# Nanobody variants against a Curculionidae USP8 dimerisation domain-containing protein

Target, a USP8 dimerisation domain-containing protein from Curculionidae (possibly a single domain): MALYVDRQLCPEERLKLLLSNCGKVVIDPKISAKLYFNSGLNMFQQFNLYYNDQAWENAFYLFLKYEILFFDKIKKHPEYSKIPVNIKSVIASNFRLIKPKGEHAKLELFKQFRMDYIVYVEELRIKKNLTSDSNEDSTTSEESKRDLSRRSTGSTVSAPTSQTNGMLKRRK

Starting nanobody (both chains numbered sequentially): QVQLQESGGGLVQAGGSLRLSCAASGNITSNTIMGWYRQAPGKEREFVAGIIGSYSGPADSVKGRFTISRDNAKNTVYLQMNSLKPEDTAVYYCAAFDVLTGEKYWGQGTQVTVSS

Folding the sequences together gives this model.
Amino acid sequence: MALYVDRQLCPEERLKLLLSNCGKVVIDPKISAKLYFNSGLNMFQQFNLYYNDQAWENAFYLFLKYEILFFDKIKKHPEYSKIPVNIKSVIASNFRLIKPKGEHAKLELFKQFRMDYIVYVEELRIKKNLTSDSNEDSTTSEESKRDLSRRSTGSTVSAPTSQTNGMLKRRK
Amino acid sequence: QVQLQESGGGLVQAGGSLRLSCAASGNITSNTIMGWYRQAPGKEREFVAGIIGSYSGPADSVKGRFTISRDNAKNTVYLQMNSLKPEDTAVYYCAAFDVLTGEKYWGQGTQVTVSS
């Protein structure tokens, strides 16, 4: 159940949590470095599929993992020096192609987090009115357009979640 | 979530051959390395061979004797073991390793015993 309340986090905290989780790349030195480098070719193709489908969270997640794996962690692999320069160059060239797209996905993801939080806060407001209106109906606010524009008064609550595609809502 | 089930182990004479199979189910992605490890009694589990996409690679210790392959239609990975030696006696484990998360999934293992 996606009851876990990522969308209760403010957009900034939600992004911070995602960045923290992406830093957990681990290299197994007993797995061939060539297998890791070949995985990078798959990651490049998969990133472009996510990006073109506007799956912003998946795209940004994969972009960060690619960067961390190939420009930080893989250098510690015992076989790193055995990898041909042309293979390393392909990985670097592919990164230059996806870097502006990854940065764009980050901006779109932050917009998505902001919208999720707004929706979450509105759902809480509606729910609170339904429970507290077990009384007589002190209806009000028709003048205020019941749009209840965004006055955020809660604590550090933020909203997670994604929209259709790249979101994540499906927290299974 | 990935489930792996090995088969094909057994007793074989030195110089013989065996083919191990690993049926995989669950979310195997293009970022998953499939492979084989083995563990002899009293020793650490060691990498034998791996495959991702069209690239495959045996460990140096079994290069030339063992071959890993994949049947995508059956979602099955194979380890062809030729010219077997008593030193190859071990429990062989199928493994899946998610490059993005570092998560590893293991089968229950299948015993290979090579008699002289």
């Amino acid at each position: 159940m996606a009851l876990y309340v990522d969308r209760q986090l403010c957009p900034e905290e939600r992004l911070k949590l995602l960045l923290s989780n992406c830093g957990k790349v681990v290299i197994d030195p007993k797995i061939s470095a060539k297998l890791y480098f070949n995985s990078g070719l798959n990651m490049f193709q998969q990133f472009n599929l996510y990006y073109n489908d506007q799956a912003w969270e998946n795209a940004f997640y994969l972009f960060l993992k690619y960067e961390i794996l190939f420009f930080d962690k893989i250098k510690k692999h015992p076989e790193y020096s055995k990898i041909p320069v042309n293979i390393k160059s392909v990985i670097a060239s592919n990164f230059r192609l996806i870097k502006p797209k990854g940065e764009h996905a980050k901006l779109e993801l932050f917009k998505q987090f902001r919208m999720d939080y707004i929706v979450y806060v509105e759902e809480l407001r509606i729910k609170k009115n339904l429970t507290s209106d077990s009384n007589e109906d002190s209806t009000t606010s028709e003048e205020s357009k019941r749009d209840l524009s965004r006055r955020s008064t809660g604590s550090t609550v933020s909203a997670p979640t994604s929209q259709t595609n790249g979101m994540l809502k499906r927290r299974k | 979530q990935v489930q792996l089930q090995e088969s094909g182990g057994g007793l074989v004479q030195a110089g013989g051959s065996l083919r191990l199979s690993c049926a995989a189910s669950g979310n195997i992605t293009s970022n998953t390395i499939m492979g084989w490890y083995r563990q002899a009694p009293g020793k650490e589990r060691e990498f034998v061979a791996g495959i991702i996409g069209s690239y495959s690679g045996p460990a140096d210790s079994v290069k030339g004797r063992f071959t890993i392959s994949r049947d995508n239609a059956k979602n099955t990975v194979y380890l062809q073991m030729n010219s077997l030696k008593p030193e190859d006696t071990a429990v062989y484990y199928c493994a899946a390793f998610d490059v993005l998360t570092g998560e590893k999934y293991w089968g229950q293992g299948t015993q290979v015993t090579v008699s002289s």

All structures were modeled, so every effect on binding is a prediction rather than a measurement.

## 1. N31→T, Y55→E

Swapping N31→T and Y55→E in the starting nanobody was predicted to diminish binding sharply. In CDR1, N31 had hydrogen-bonded to target Q46, whereas threonine only grazed target M43. In CDR2, Y55 had rested against target K34, L35 and N38, and glutamate kept only N38. Either the lost bond or the replacement of a broad ring by a charge could have been responsible.

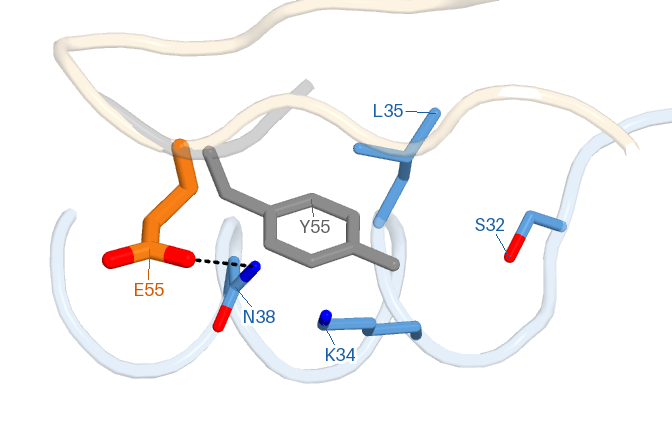
Binder Y55→E beside target K34, L35 and N38, with the old side chain gray, the new one orange and target residues blue. Here and below, any dashes link polar atoms that lie close in one sampled model; a bond that most other predictions lack is treated as absent in the text.

## 2. S30→L, N31→F

With S30→L and N31→F, the nanobody was predicted to bind more tightly. Leucine preserved the backbone hydrogen bond from position 30 to target N42. Phenylalanine gave up the bond to target Q46 but packed against N42, M43, Q46 and L62. Covering this partly hydrophobic patch probably outweighed the lost bond, although neither swap was tested alone. This variant became the baseline.

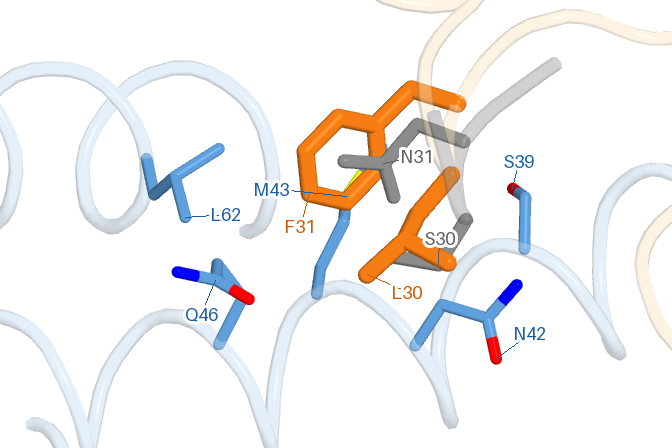
Binder S30→L and N31→F beside target N42, M43, Q46 and L62.

## 3. L30→T, Y55→L, V99→T

The swaps L30→T, Y55→L and V99→T were predicted to diminish binding. T30 kept the backbone bond to target N42 and added packing there, while L55 retained tyrosine's partners. In CDR3, V99 had touched target Y36, S39 and M43; the similarly shaped but polar threonine lost M43 and hydrogen-bonded to S39. Binder S56 also gained a backbone bond to target K34. The added bonds may not have repaid a loss of nonpolar surface, and the baseline stood.

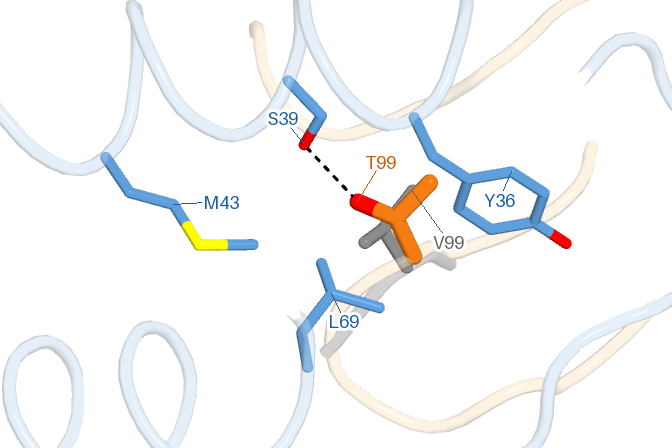
Binder V99→T beside target Y36, S39 and M43.

## 4. Y55→I, L100→H

A variant carrying Y55→I and L100→H was predicted to bind far more weakly. In the baseline, Y55 lay against target K34, L35 and N38, and CDR3 residue L100 packed against target M43, L62 and K65, with a backbone bond to K65. Polar histidine might suit that largely nonpolar site poorly, but the variant could not be placed reliably enough to tell.

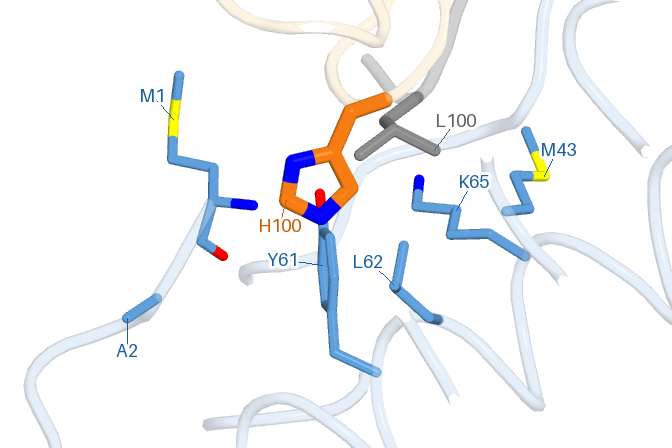
Binder L100→H near target M43, L62 and K65, with the variant superimposed on the baseline pose.

## 5. I52→E, Y55→W

Together, I52→E and Y55→W were predicted to diminish binding greatly. CDR2 residue I52 had packed against target L35 and S39; glutamate left L35 and hydrogen-bonded to N38 and S39. Tryptophan also lost target L35 while bonding to N38, and binder L30 lost its backbone bond to target N42. Partly burying a charge and withdrawing from a leucine plausibly cost more than the new bonds returned.

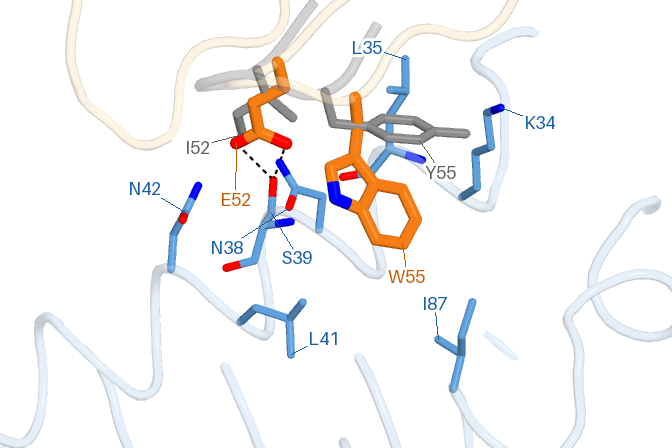
Binder I52→E and Y55→W beside target K34, L35, N38 and S39.

## 6. I33→G, L100→Y, T101→S

Much weaker binding was predicted for I33→G, L100→Y and T101→S. The nanobody adopted a different pose. Glycine lost the CDR1 contact that I33 had made with target L35. Y100 left the leucine's site for target L107, F110 and R114, and position 101 went from skimming target K24, Y61 and K65 to skimming R114. Removing one hydrophobic anchor while enlarging another may have disfavored the original arrangement.

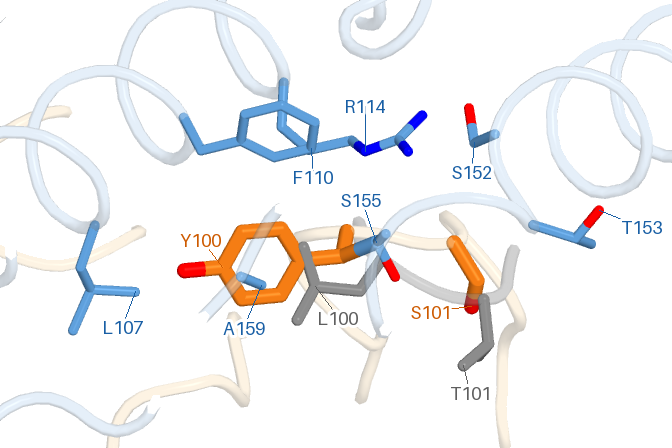
Binder L100→Y and T101→S near target L107, F110 and R114, with the old binder superimposed on the new pose.

## 7. L30→S, F31→N, I52→L

Combining the reversions L30→S and F31→N with I52→L was predicted to diminish binding substantially. S30 kept the backbone bond to target N42, but N31 only brushed target S39, N42 and M43, leaving the phenylalanine's patch largely uncovered. L52 retained target S39 but not L35, and binder Y55 shifted from target K34 and L35 toward L41. The result was consistent with an important role for F31, without isolating it.

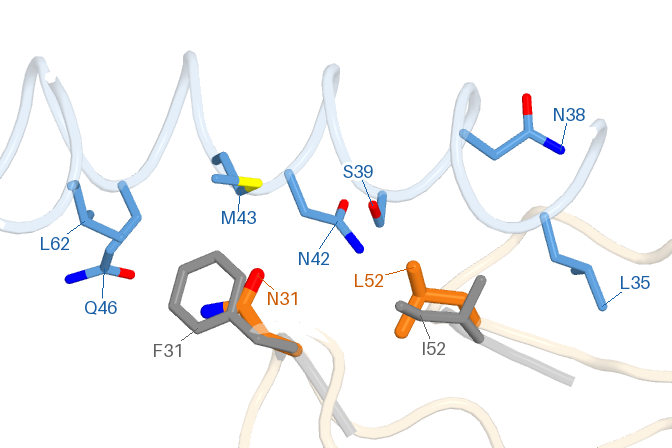
Binder F31→N and I52→L beside target L35, S39, N42, M43, Q46 and L62.

## 8. Y55→R, F97→L, T101→A

The nanobody was predicted to bind more weakly after Y55→R, F97→L and T101→A. Arginine kept target N38 but exchanged K34 and L35 for L41, perhaps disfavored by the lysine's like charge. In CDR3, F97 had spanned target D28, I31 and Y36, and the smaller leucine lost D28. Position 101 remained marginal, so the loss of either ring seemed a likelier cause.

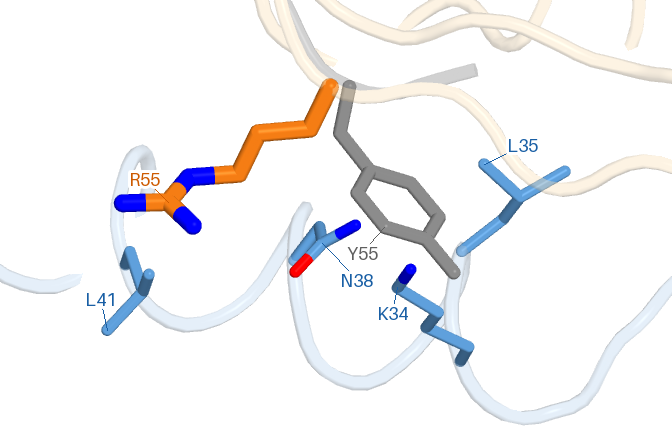
Binder Y55→R beside target K34, L35, N38 and L41.

## 9. F97→T, T101→S, K104→V

The swaps F97→T, T101→S and K104→V were predicted to leave binding about the same. T97 retained only target I31, S101 stayed peripheral, and valine removed the salt bridge between CDR3 residue K104 and target D28. The contacts did not explain why these losses were tolerated, though the salt bridge appeared dispensable. The baseline was kept.

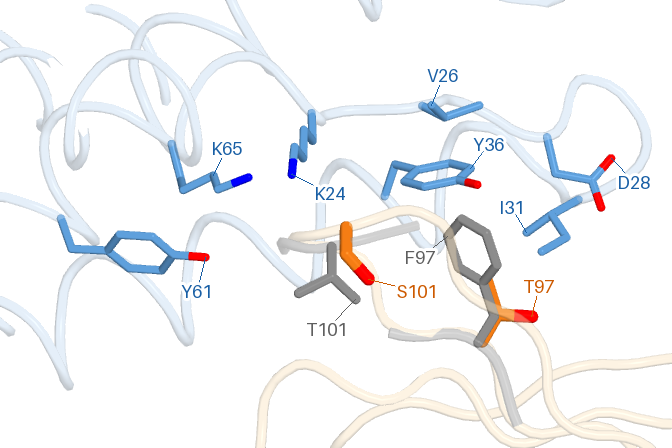
Binder F97→T and T101→S near target K24, V26, D28, I31 and Y36.

## 10. L30→I, G50→V

Introducing L30→I and G50→V was predicted to diminish binding severely. L30 had bonded to target N42 through its backbone, and G50 in CDR2 had lain just within reach of target L35. Valine might crowd a space that glycine left open, but the variant's pose was too uncertain to show this.

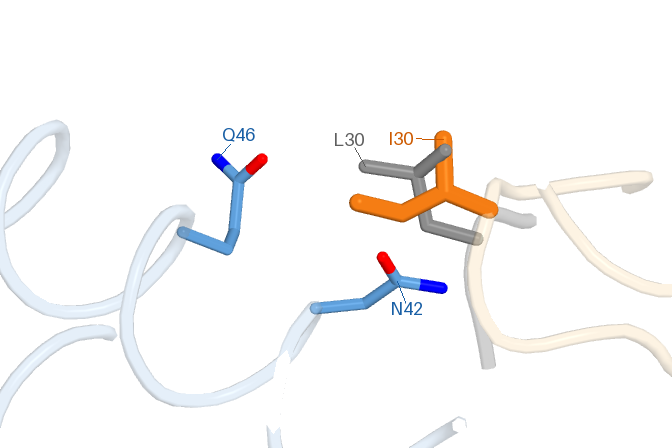
Binder L30→I beside target N42 and Q46.

## 11. I51→F, L100→I

The I51→F, L100→I variant was predicted to bind much more weakly. CDR2 position 51 made only glancing contact with target L35 before and after. I100 kept target M43 and K65, including the backbone bond, but traded L62 for Y61, while binder I52 gained target N38. These small shifts did not readily account for so large a drop.

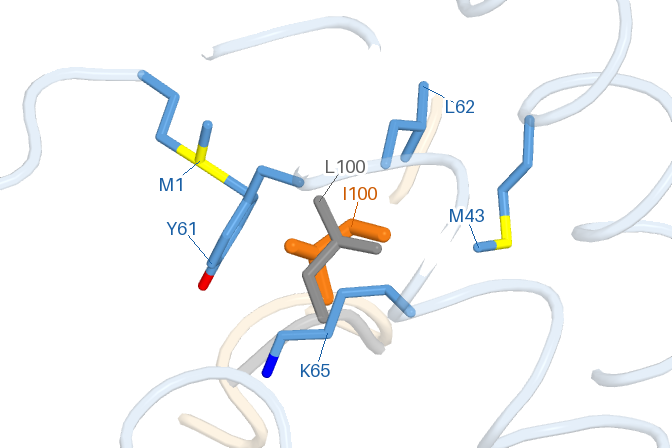
Binder L100→I beside target M43, Y61, L62 and K65.

## 12. I33→V, K104→M

A large loss of binding was predicted for I33→V with K104→M. Valine, one carbon shorter, scarcely reached target L35, against which isoleucine had packed. Methionine replaced the salt bridge to target D28 with faint contact at D28 and I31. Since variant 9 had tolerated losing that bridge, shortening I33 was the likelier cause.

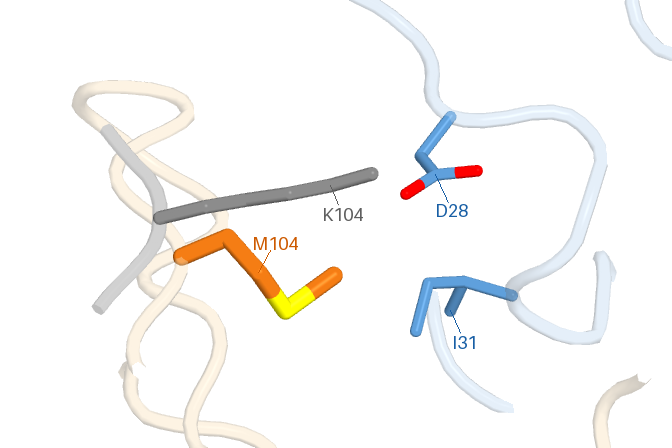
Binder K104→M beside target D28 and I31.

## 13. G57→S, F97→Y, K104→M

The combination G57→S, F97→Y and K104→M was predicted to boost binding. In CDR2, serine reached target L35, where glycine had made no lasting contact. Y97 preserved the ring's packing and added hydrogen bonds to target Y36 and the V26 backbone, as a well-placed hydroxyl can. M104 gave up the salt bridge and settled against target I31, and binder framework residue Y37 gained a bond to the target K30 backbone. Adding polar bonds while preserving packing may have explained the gain, and all three swaps entered the baseline.

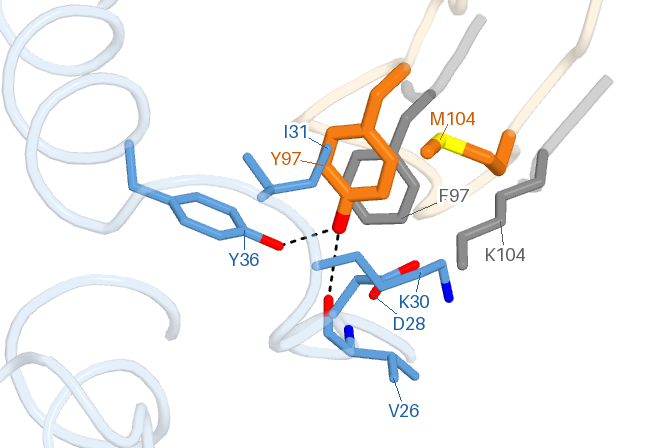
Binder F97→Y and K104→M beside target V26, D28, I31 and Y36.

## 14. I51→E, S57→Y, V99→Q

With I51→E, S57→Y and V99→Q, binding was predicted to be far weaker. In the baseline, I51 grazed target L35, S57 packed against it, and V99 met target Y36, S39 and M43. No dependable pose emerged, so harm from the charge at 51, bulk at 57 or polarity at 99 remained conjecture.

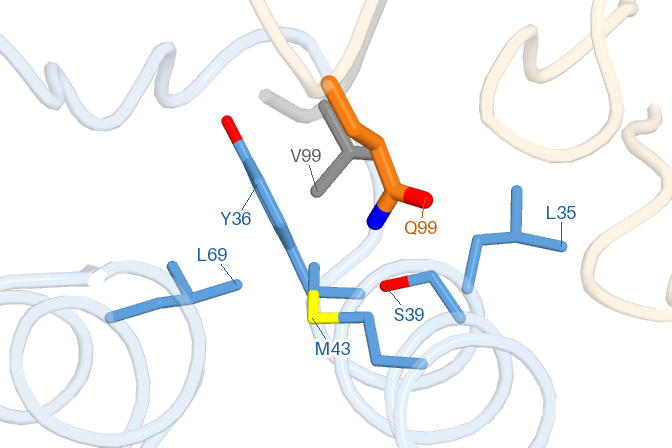
Binder V99→Q near target Y36, S39 and M43, with the variant superimposed on the baseline pose.

## 15. L30→M, I52→L, S56→T

Making L30→M, I52→L and S56→T was predicted to boost binding. Long, flexible methionine kept the backbone bond to target N42 and added packing against N42 and Q46. L52 extended its contact from target S39 to N38, and T56 formed a backbone bond to target K34 where serine had been unengaged. Binder S57 gained a bond to target S32, and binder Y37 packed against target K30. These gains apparently outweighed binder F47 and Y55 leaving target L35, and Y55 leaving K34. I52→L had also appeared in variant 7, so it carried no benefit that could be separated from its partners. All three swaps were kept.

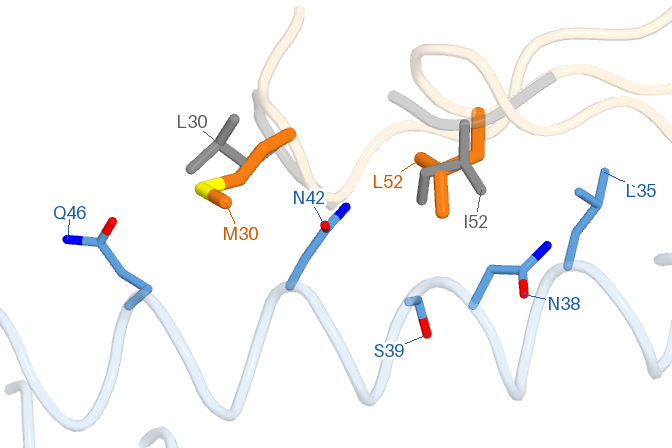
Binder L30→M and I52→L beside target N38, S39, N42 and Q46.

## Final design and target preferences

Variant 15 was the best overall. It was predicted to bind far more tightly than the starting nanobody, with a confidently modeled interface.

Final nanobody: QVQLQESGGGLVQAGGSLRLSCAASGNITMFTIMGWYRQAPGKEREFVAGILGSYTSPADSVKGRFTISRDNAKNTVYLQMNSLKPEDTAVYYCAAYDVLTGEMYWGQGTQVTVSS

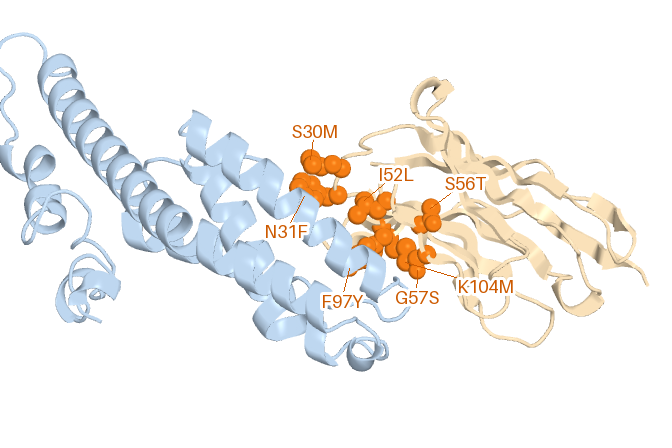
The final complex, with the target pale blue, the binder pale orange and side chains that differ from the start as orange spheres.

The predictions favored hydrophobic coverage of the target's helical surface, although every swap was assessed alongside others. In CDR1, this meant methionine at 30 against target N42 and Q46, phenylalanine at 31 over M43 and L62, and isoleucine at 33 reaching L35. In CDR2, leucine at 52 and tyrosine at 55 covered target N38, while small polar residues at 56 and 57 bonded to target K34 and S32. In CDR3, tyrosine at 97 packed against target I31 and bonded to Y36, valine at 99 met Y36 and S39, and leucine at 100 lay against L62 and K65. Methionine could stand in for the salt-bridging lysine at 104.

The predictions disfavored variants that shortened binder I33, enlarged G50, replaced I51, Y55 or L100, or put polar side chains at 31, 52 or 99. New hydrogen bonds accompanied predicted gains when the hydrophobic core of the interface was preserved, but not when they replaced its nonpolar side chains.